# Annotated trials of a nanobody against a HicB-like antitoxin

The target is a HicB-like antitoxin domain from bacteria; antitoxins of this family neutralize a partner toxin. Every structure here is modelled, and every verdict on binding was computed from such models, not measured.

Target sequence: MEIDFTTQIWKEGKMYVSYAKELDVSSCGKTIKEAKKNLIEAVECFLETAEEMGTLDQILEEAGFMKKRNVWKSPQVISMEKTRIAIPG

Starting nanobody sequence: QVQLVESGGGLVQAGGSLRLSCAASGSISGFRFWGWYRQAPGKQRELVAAIDSDGNTGYADSVKGRFTISRDNAKNTVYLQMNSLKPGDTAVYYCNLFPRPRGYLILYWGQGTQVTVSS

Predicted structure:
Amino acid sequence: MEIDFTTQIWKEGKMYVSYAKELDVSSCGKTIKEAKKNLIEAVECFLETAEEMGTLDQILEEAGFMKKRNVWKSPQVISMEKTRIAIPG
Amino acid sequence: QVQLVESGGGLVQAGGSLRLSCAASGSISGFRFWGWYRQAPGKQRELVAAIDSDGNTGYADSVKGRFTISRDNAKNTVYLQMNSLKPGDTAVYYCNLFPRPRGYLILYWGQGTQVTVSS
């Protein structure tokens, strides 16, 4: 069984931080590629732990996933945008 | 950001015991999971044992009945008591913590602590 999740990556100093938005799991790396690889491993460990603890379904449901025909569907992401606004003065 | 430091690894004969410690640099008030993961050369990192904020525990099938995870709230530390060690337990052991939602802890794997079980 597979699931998908939204990955966000940004730079903090010399490190790239990676974040699995729906699962609240974060990792990092010295390159974007490393940060993504480390995040995938972190999510795999997180899901394995949740399964062993008996809380996987609860965690996924709380994160907005829906189970349909024995498959977990991630929350639909419609848009991600940067919006610019001026500071008064 | 909380710092986690692993210790307690070493060389031990099969059938022996070790106790690993994972000390946090500050008070840990909430988390989804705090636990131990291991990686042998050429293998993926895998769960060994974890505990949640309510004290519930989970163990990989390969270690059930032999390993025990526990937490000392006063010392901000989790322990892994490893009994009846087998050569297949040889790996670097890592401690990590998954925060509650919006905790924003960046997970990284430190140096870990080496456990070597001789036959």
């Amino acid at each position: 069984m597979e699931i998908d999740f939204t990955t966000q990556i940004w730079k903090e100093g010399k490190m790239y931080v990676s974040y699995a938005k729906e699962l609240d799991v974060s990792s990092c790396g010295k390159t974007i590629k490393e940060a993504k690889k480390n995040l995938i491993e972190a999510v795999e460990c997180f899901l394995e732990t949740a399964e062993e603890m008996g809380t996987l379904d609860q965690i996924l449901e709380e994160a907005g996933f829906m189970k349909k025909r024995n498959v977990w569907k991630s929350p639909q992401v419609i848009s991600m945008e940067k919006t610019r606004i001026a500071i008064p003065g | 950001q909380v710092q986690l430091v692993e210790s307690g690894g070493g060389l031990v004969q099969a059938g022996g015991s070790l106790r690993l410690s994972c000390a946090a640099s500050g008070s840990i008030s909430g988390f989804r999971f705090w636990g131990w993961y291991r990686q042998a050369p050429g293998k993926q990192r895998e769960l060994v044992a974890a505990i949640d904020s309510d004290g519930n525990t989970g163990y990989a099938d390969s270690v059930k009945g032999r390993f025990t995870i526990s937490r000392d709230n006063a010392k901000n530390t989790v322990y892994l008591q490893m009994n009846s060690l087998k050569p297949g337990d040889t790996a670097v052991y890592y401690c990590n913590l998954f925060p509650r939602p919006r905790g924003y802890l960046i997970l990284y794997w430190g140096q870990g602590t080496q456990v070597t079980v001789s036959s």

Residues are numbered sequentially along each chain, so the nanobody numbers may differ from standard antibody schemes.

The starting design sat across a helical face of the target and reached over to a neighbouring strand. In CDR1, the binder's F33 lay on the target's F46, T49, A50, M53 and I59, and R32 covered F46 and I59. In CDR3, F98 rested on V25, C45 and F46, while L107 paired with S26 through its backbone and touched A42. The framework contributed too: R45 formed a salt bridge with the target's E41, and K64 formed one with E52. The site is therefore mixed, with a greasy centre around C45, F46 and M53 and acidic residues around it.

In each trial, one or two substitutions were made on the baseline, meaning the best design so far. A substitution was kept only if the resulting design scored above that baseline.

## Trial 1: P99V

P99 sits in CDR3, where it made only marginal contact with the target's D24. Valine is also hydrophobic, but it lacks proline's ring.

The variant scored above the starting design and became the new baseline. V99 itself had no steady contact with the target. The changes lay around it: the binder's R100 now formed a salt bridge with D24, F98 also reached A42, and Y37 hydrogen-bonded to E48 instead of T49. R32 lost F46, and F33 lost I59. The new pairing of opposite charges at D24 may account for part of the predicted gain.

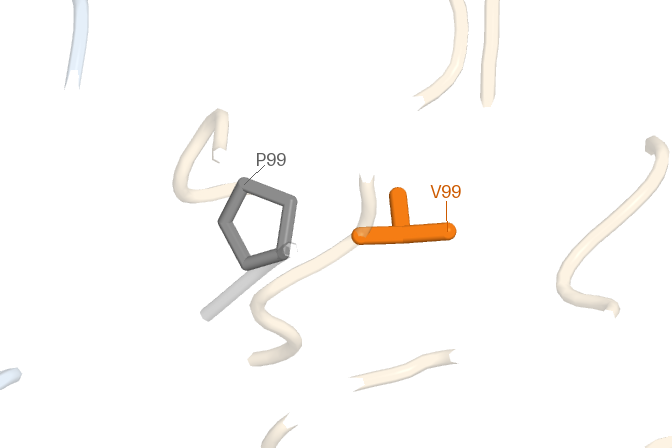
P99V with the old side chain in gray and the new one in orange, the old binder laid onto the new pose; target residues are blue in these close-ups, but none is close enough to be drawn here. Each close-up shows one of several predicted models, with close polar atoms joined by dashes; only those that persist from model to model count as bonds in the text.

## Trial 2: N96I

N96, at the start of CDR3, only grazed the target's C45. Isoleucine replaced a polar side chain with a branched, hydrophobic one.

The variant scored level with the baseline, which stayed as it was. I96 made a similarly slight contact, now with T49. Nearby, the binder's L47 gained contact with T49, while the backbone of L105 lost a hydrogen bond to S26. With so little contact before or after, the side chain at 96 probably has little influence.

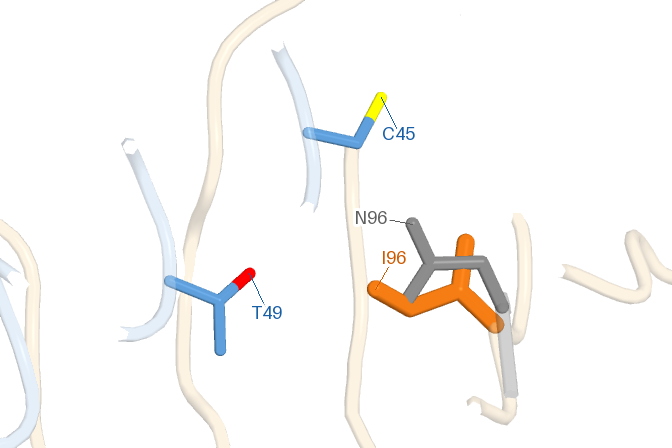
N96I, with the target's C45 and T49.

## Trial 3: F98L

In the baseline, F98 of CDR3 lay on the target's A42, C45 and F46, in the greasy centre of the site. Leucine kept the hydrophobic character but gave up the aromatic ring.

The substitution was expected to hurt binding badly, and the baseline was retained. L98 still rested on F46 but no longer on A42 or C45. The salt bridge between the binder's R102 and the target's E12 was also missing, as was the L105 backbone hydrogen bond to S26. A likely reason is that leucine is too small, and lacks the flat aromatic surface, to cover what phenylalanine did.

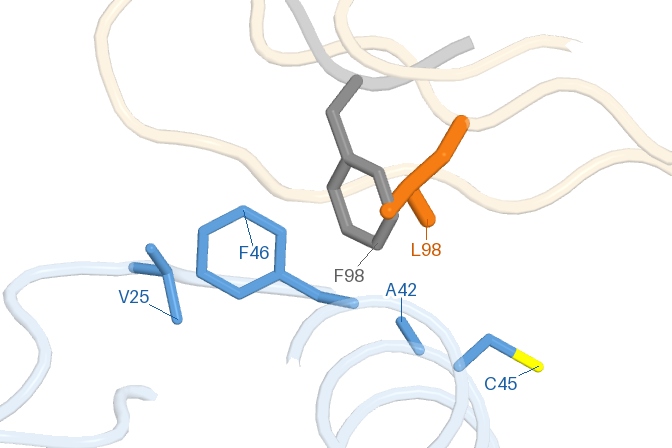
F98L, with the target's V25, A42, C45 and F46.

## Trial 4: G58F

G58 is in CDR2, near the target's E52 and M53, and with no side chain it touched them only lightly. Phenylalanine put a large aromatic ring there.

The score hardly moved, and the baseline carried on unchanged. F58 did settle against E52, but the L105 backbone hydrogen bond to S26 disappeared, as it had with N96I. A greasy ring beside a charged glutamate may simply add little.

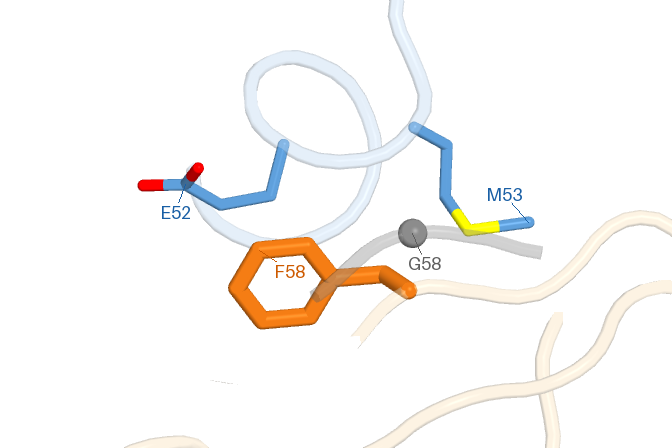
G58F, with the target's E52 and M53.

## Trial 5: G58Y

The same glycine, with the same light contacts to E52 and M53, was replaced by tyrosine, which adds a hydroxyl group to the aromatic ring.

Again the variant was predicted to bind about as well as the baseline, which was kept. Y58 lay against E52, and the same L105 hydrogen bond was lost. No hydrogen bond from the new hydroxyl appeared, which may be why its polarity made no visible difference.

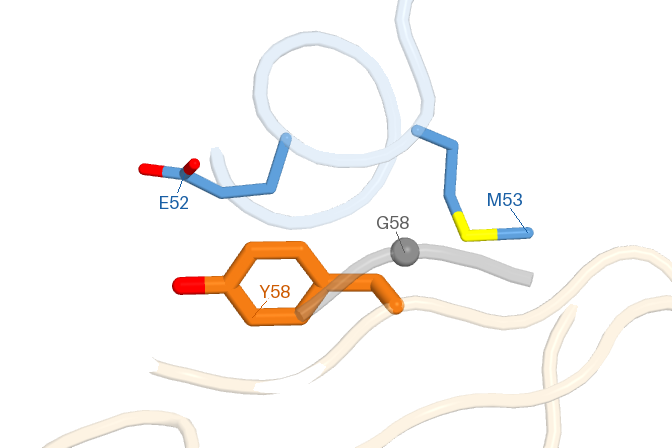
G58Y, with the target's E52 and M53.

## Trial 6: F33Y/I106V

Two substitutions were made together. In CDR1, F33 covered the target's F46, T49, A50 and M53, and tyrosine would add a hydroxyl to that ring. In CDR3, I106 had only a glancing contact with S26, and valine is slightly smaller.

The pair scored above the baseline and replaced it. Y33 kept all four of the old contacts, and V106 still only brushed S26. The contacts therefore do not explain the improvement. The added hydroxyl might suit a surface where threonine sits among hydrophobic residues, but the trial cannot separate its effect from that of I106V.

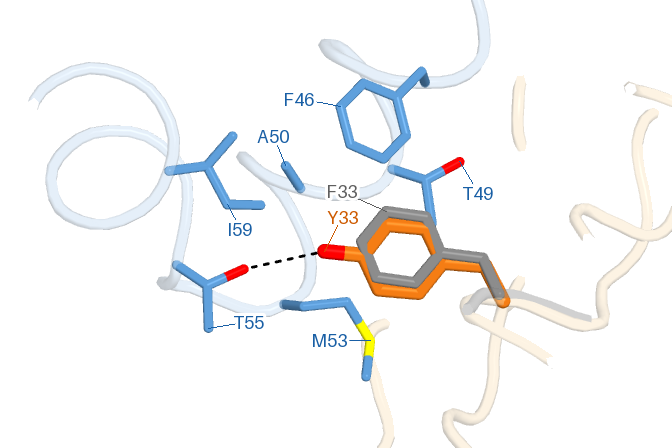
F33Y, with the target's F46, T49, A50, M53, T55 and I59.

## Trial 7: Y33N

The new Y33 lay across the target's F46, T49, A50 and M53. Asparagine is polar and much smaller, with no ring.

This variant scored below the baseline, which remained in place. N33 held no steady contact with the target. The binder's L47 moved onto E48 and T49, and the binder's own A50 moved onto T49, but Y37 lost both C45 and its hydrogen bond to E48, and R45 no longer lay against E41. Asparagine is probably too small and too polar to cover this largely hydrophobic patch.

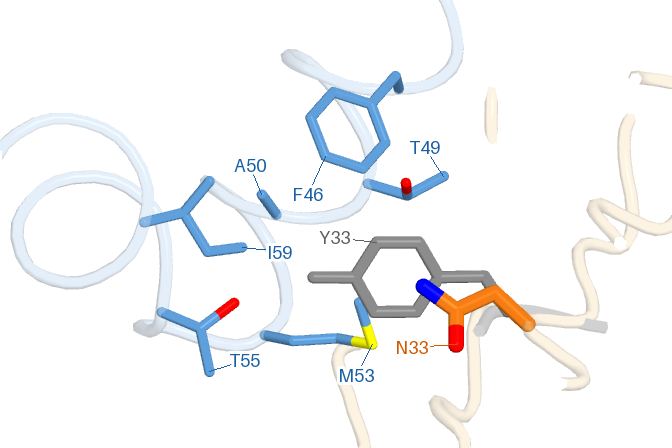
Y33N, with the target's F46, T49, A50, M53, T55 and I59.

## Trial 8: D52F

D52, in CDR2, made slight contact with the target's M53. Phenylalanine exchanged a small, negatively charged side chain for a bulky aromatic one, which might look like a natural partner for methionine.

The variant was expected to be a much weaker binder, and the baseline stood. The model could not place this complex with any certainty, so there are no contacts to interpret. The added bulk or the lost charge may be at fault.

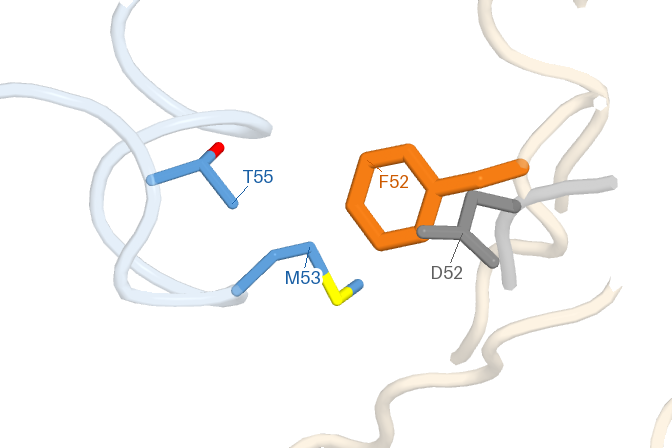
D52F, with the target's M53 and T55.

## Trial 9: D52L/L105M

D52 was changed again, this time to leucine, smaller than phenylalanine but still hydrophobic. Alongside it, L105 of CDR3 became methionine. L105 paired backbone to backbone with the target's D24 and S26, and its side chain rested on V25 and F46.

The pair scored far below the baseline, so neither substitution was kept. Yet L52 sat firmly on M53, and M105 preserved every contact of L105, with one more backbone hydrogen bond to S26. The contacts do not explain the drop, and the two changes cannot be told apart.

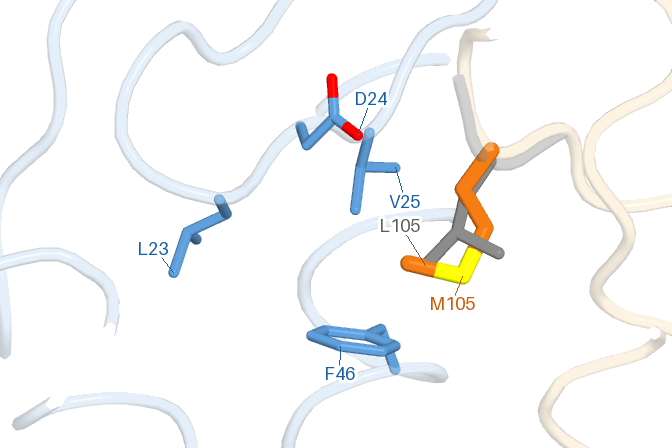
L105M, with the target's L23, D24, V25 and F46.

## Trial 10: Y104P

Y104, in CDR3, lay against the target's Y19, D24 and S26 on the strand side of the site. Proline is smaller and has neither an aromatic ring nor a hydroxyl.

The substitution was expected to help, and the design carrying it became the baseline. P104 touched the same three residues. A compact hydrophobic side chain apparently suffices here, though the unchanged contacts do not show where the gain came from.

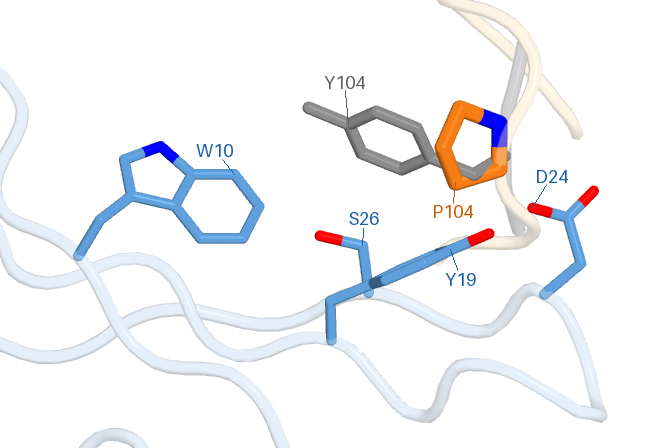
Y104P, with the target's W10, Y19, D24 and S26.

## Trial 11: A50Y

The binder's A50, in CDR2, made only light contact with the target's T49 and M53. Tyrosine is far larger and brings an aromatic ring.

Despite the extra surface, the variant was predicted to bind less well than the baseline, which was kept. Y50 rested on T49, as did the binder's L47, but the touch on M53 was gone. The site may have too little room for so large a side chain.

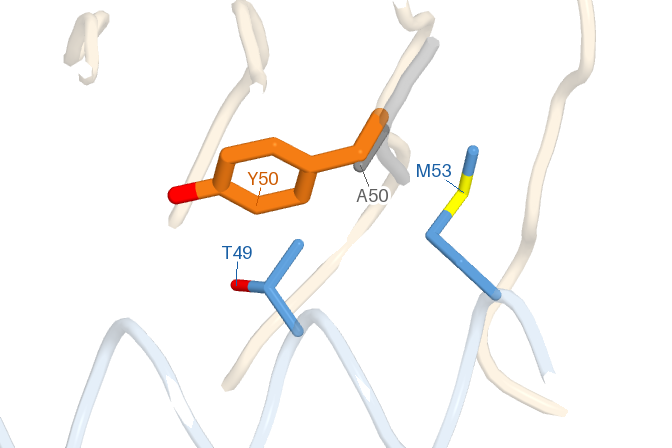
A50Y, with the target's T49 and M53.

## Trial 12: R32L/Y33S

Both substitutions fell in CDR1. R32 lightly touched the target's F46, T55 and I59. Y33 lay on F46, T49, A50 and M53 and, in this baseline, also hydrogen-bonded to T55. Leucine removed a positive charge, and serine removed a whole aromatic ring.

The double variant scored below the baseline, which was retained. L32 gained a firmer hold on F46, but S33 kept only a faint contact with T49. The loss of tyrosine's large surface is a plausible cause, though R32L may have contributed.

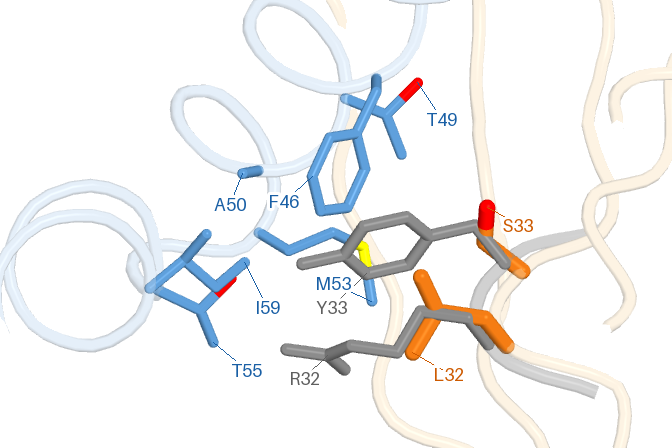
R32L/Y33S, with the target's F46, T49, A50, M53, T55 and I59.

## Trial 13: Y33F/P104F

Here Y33 lost only its hydroxyl, the group that could hydrogen-bond to T55. In CDR3, P104, resting on Y19, D24 and S26, was replaced by the larger, aromatic phenylalanine.

Together these were expected to hurt, and the baseline did not change. F33 covered the same four residues but made no hydrogen bond to T55. F104 lay on W10, Y19 and S26, no longer on D24, and L105 gained a backbone hydrogen bond to S26. The missing hydroxyl may matter, but so may the bulk at 104.

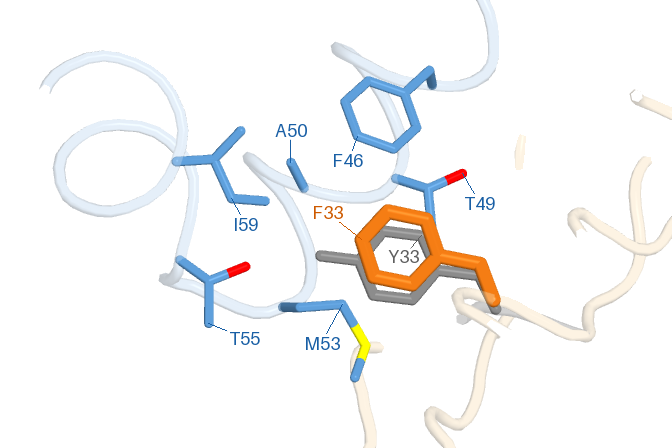
Y33F, with the target's F46, T49, A50, M53, T55 and I59.

## Trial 14: Y33S/F98L

This trial paired two substitutions already seen in other settings. Y33 had its four packing contacts and the hydrogen bond to T55; F98 rested on C45 and F46.

The result was a score far below the baseline, which was kept. S33 touched only T49. L98 still reached both C45 and F46, and R32 moved onto F46 and I59, but the salt bridge between R102 and the target's E12 was lost. Both changes remove an aromatic ring from a hydrophobic area, which probably weakens its coverage; their shares cannot be divided.

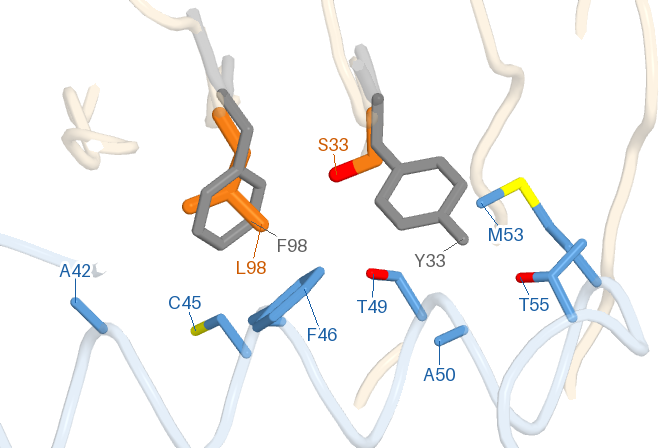
Y33S/F98L, with the target's A42, C45, F46, T49, A50, M53 and T55.

## Trial 15: Y33H/A50V

Histidine at 33 kept an aromatic ring, but a smaller and more polar one than that of Y33, which covered F46, T49, A50 and M53 and bonded to T55. In CDR2, the binder's A50, lightly touching T49 and M53, became the slightly larger valine.

The pair was expected to be a weaker binder than the baseline, which stayed. H33 kept F46 and T49 but lost A50, M53 and the T55 hydrogen bond. V50 made fuller contact with T49, E52 and M53, and the backbone of Y59 gained a hydrogen bond to E52. Histidine's smaller, more polar ring may be the poorer fit, but A50V remains a possible contributor.

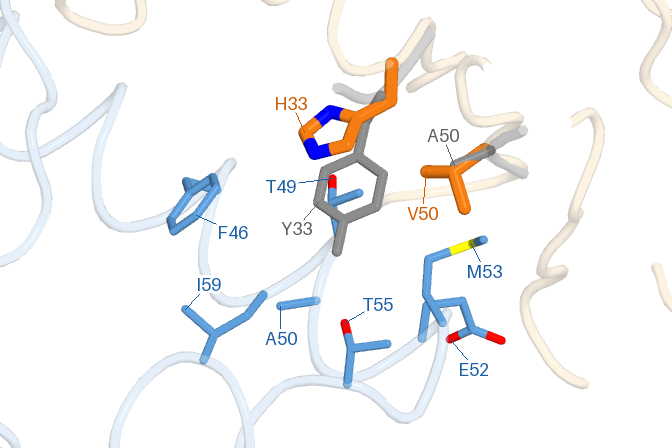
Y33H/A50V, with the target's F46, T49, A50, E52, M53, T55 and I59.

## Trial 16: Y33R/L107T

Arginine put a long, positively charged chain in place of Y33 and its contacts with F46, T49, A50, M53 and T55. At the end of CDR3, L107, which lay on A42 and C45, became the smaller, more polar threonine.

The variant scored far below the baseline, and neither change was adopted. The predicted complex was too uncertain to yield contacts. Both substitutions put polarity against hydrophobic neighbours, a reasonable suspect, but the trial does not say which one mattered more.

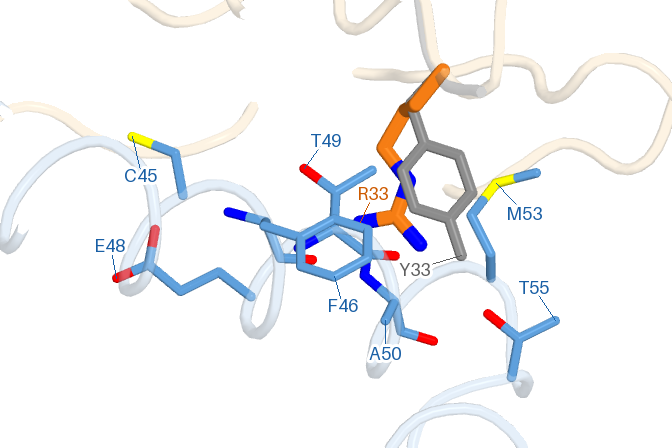
Y33R, the variant laid onto the earlier design's pose, with the target's C45, F46, E48, T49, A50, M53 and T55.

## Trial 17: L105N

L105 paired with D24 and S26 through its backbone while its side chain rested on V25 and F46. Asparagine is similar in size but polar.

This single change was expected to weaken binding severely, and the baseline held. The backbone pairing survived, and the asparagine side chain even hydrogen-bonded to the backbone of D24. It still touched F46 but not V25, and the salt bridge between R102 and E12 was gone. A polar group probably sits poorly where leucine had met hydrophobic residues.

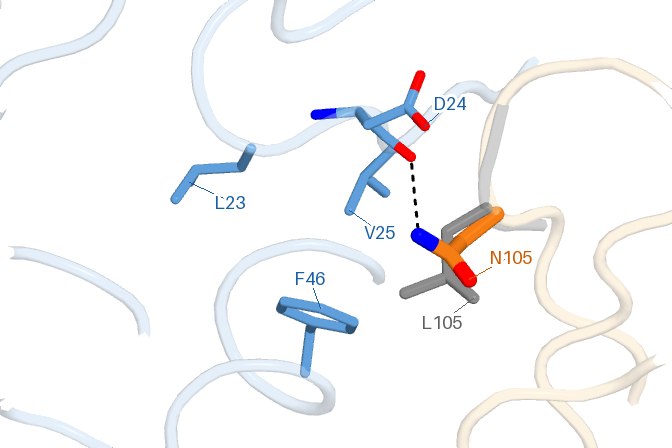
L105N, with the target's L23, D24, V25 and F46.

## The resulting design

The best design was the one from trial 10, carrying P99V, F33Y, I106V and Y104P. It scored far above the starting design, and its modelled interface was a confident one.

Final nanobody sequence: QVQLVESGGGLVQAGGSLRLSCAASGSISGFRYWGWYRQAPGKQRELVAAIDSDGNTGYADSVKGRFTISRDNAKNTVYLQMNSLKPGDTAVYYCNLFVRPRGPLVLYWGQGTQVTVSS

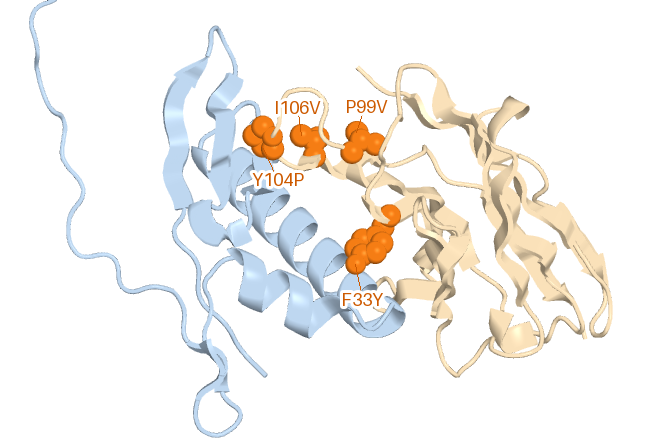
The whole final complex, with the target in pale blue, the binder in pale orange, and the side chains that differ from the starting design as orange spheres.

## What this target wants from a binder

The predictions favor a hydrophobic, partly aromatic core set against the helices. Position 98 should keep phenylalanine over C45 and F46: leucine fell far short alone, and again alongside Y33S. Position 33 favors tyrosine, which spans F46, T49, A50 and M53 and can hydrogen-bond to T55. Asparagine did worse there on its own; serine, histidine, arginine and phenylalanine also fell short, but always with a second change. Position 105 needs a hydrophobic side chain facing V25 and F46, and asparagine was a poor substitute even with the backbone pairing intact. Leucine at 107 covers A42 and C45, though its replacement was tried only together with Y33R.

Around that core, the target's acidic residues invite positive charge. In the final model, R45, R100 and R102 form salt bridges with E41, D24 and E12; none of these arginines was itself substituted, so their value is inferred.

In CDR2, the predictions favor restraint. Aspartate at 52 is best left alone, since phenylalanine did far worse, as did leucine in a pair. Alanine at 50 is preferable to tyrosine, and valine there remains unresolved. Compact proline suits position 104 better than tyrosine. Positions 58 and 96 tolerated the changes tried without clear benefit. The broader caution is that added contact is no guarantee of a better predicted binder: several variants touched more of the target at the substituted position and gained nothing.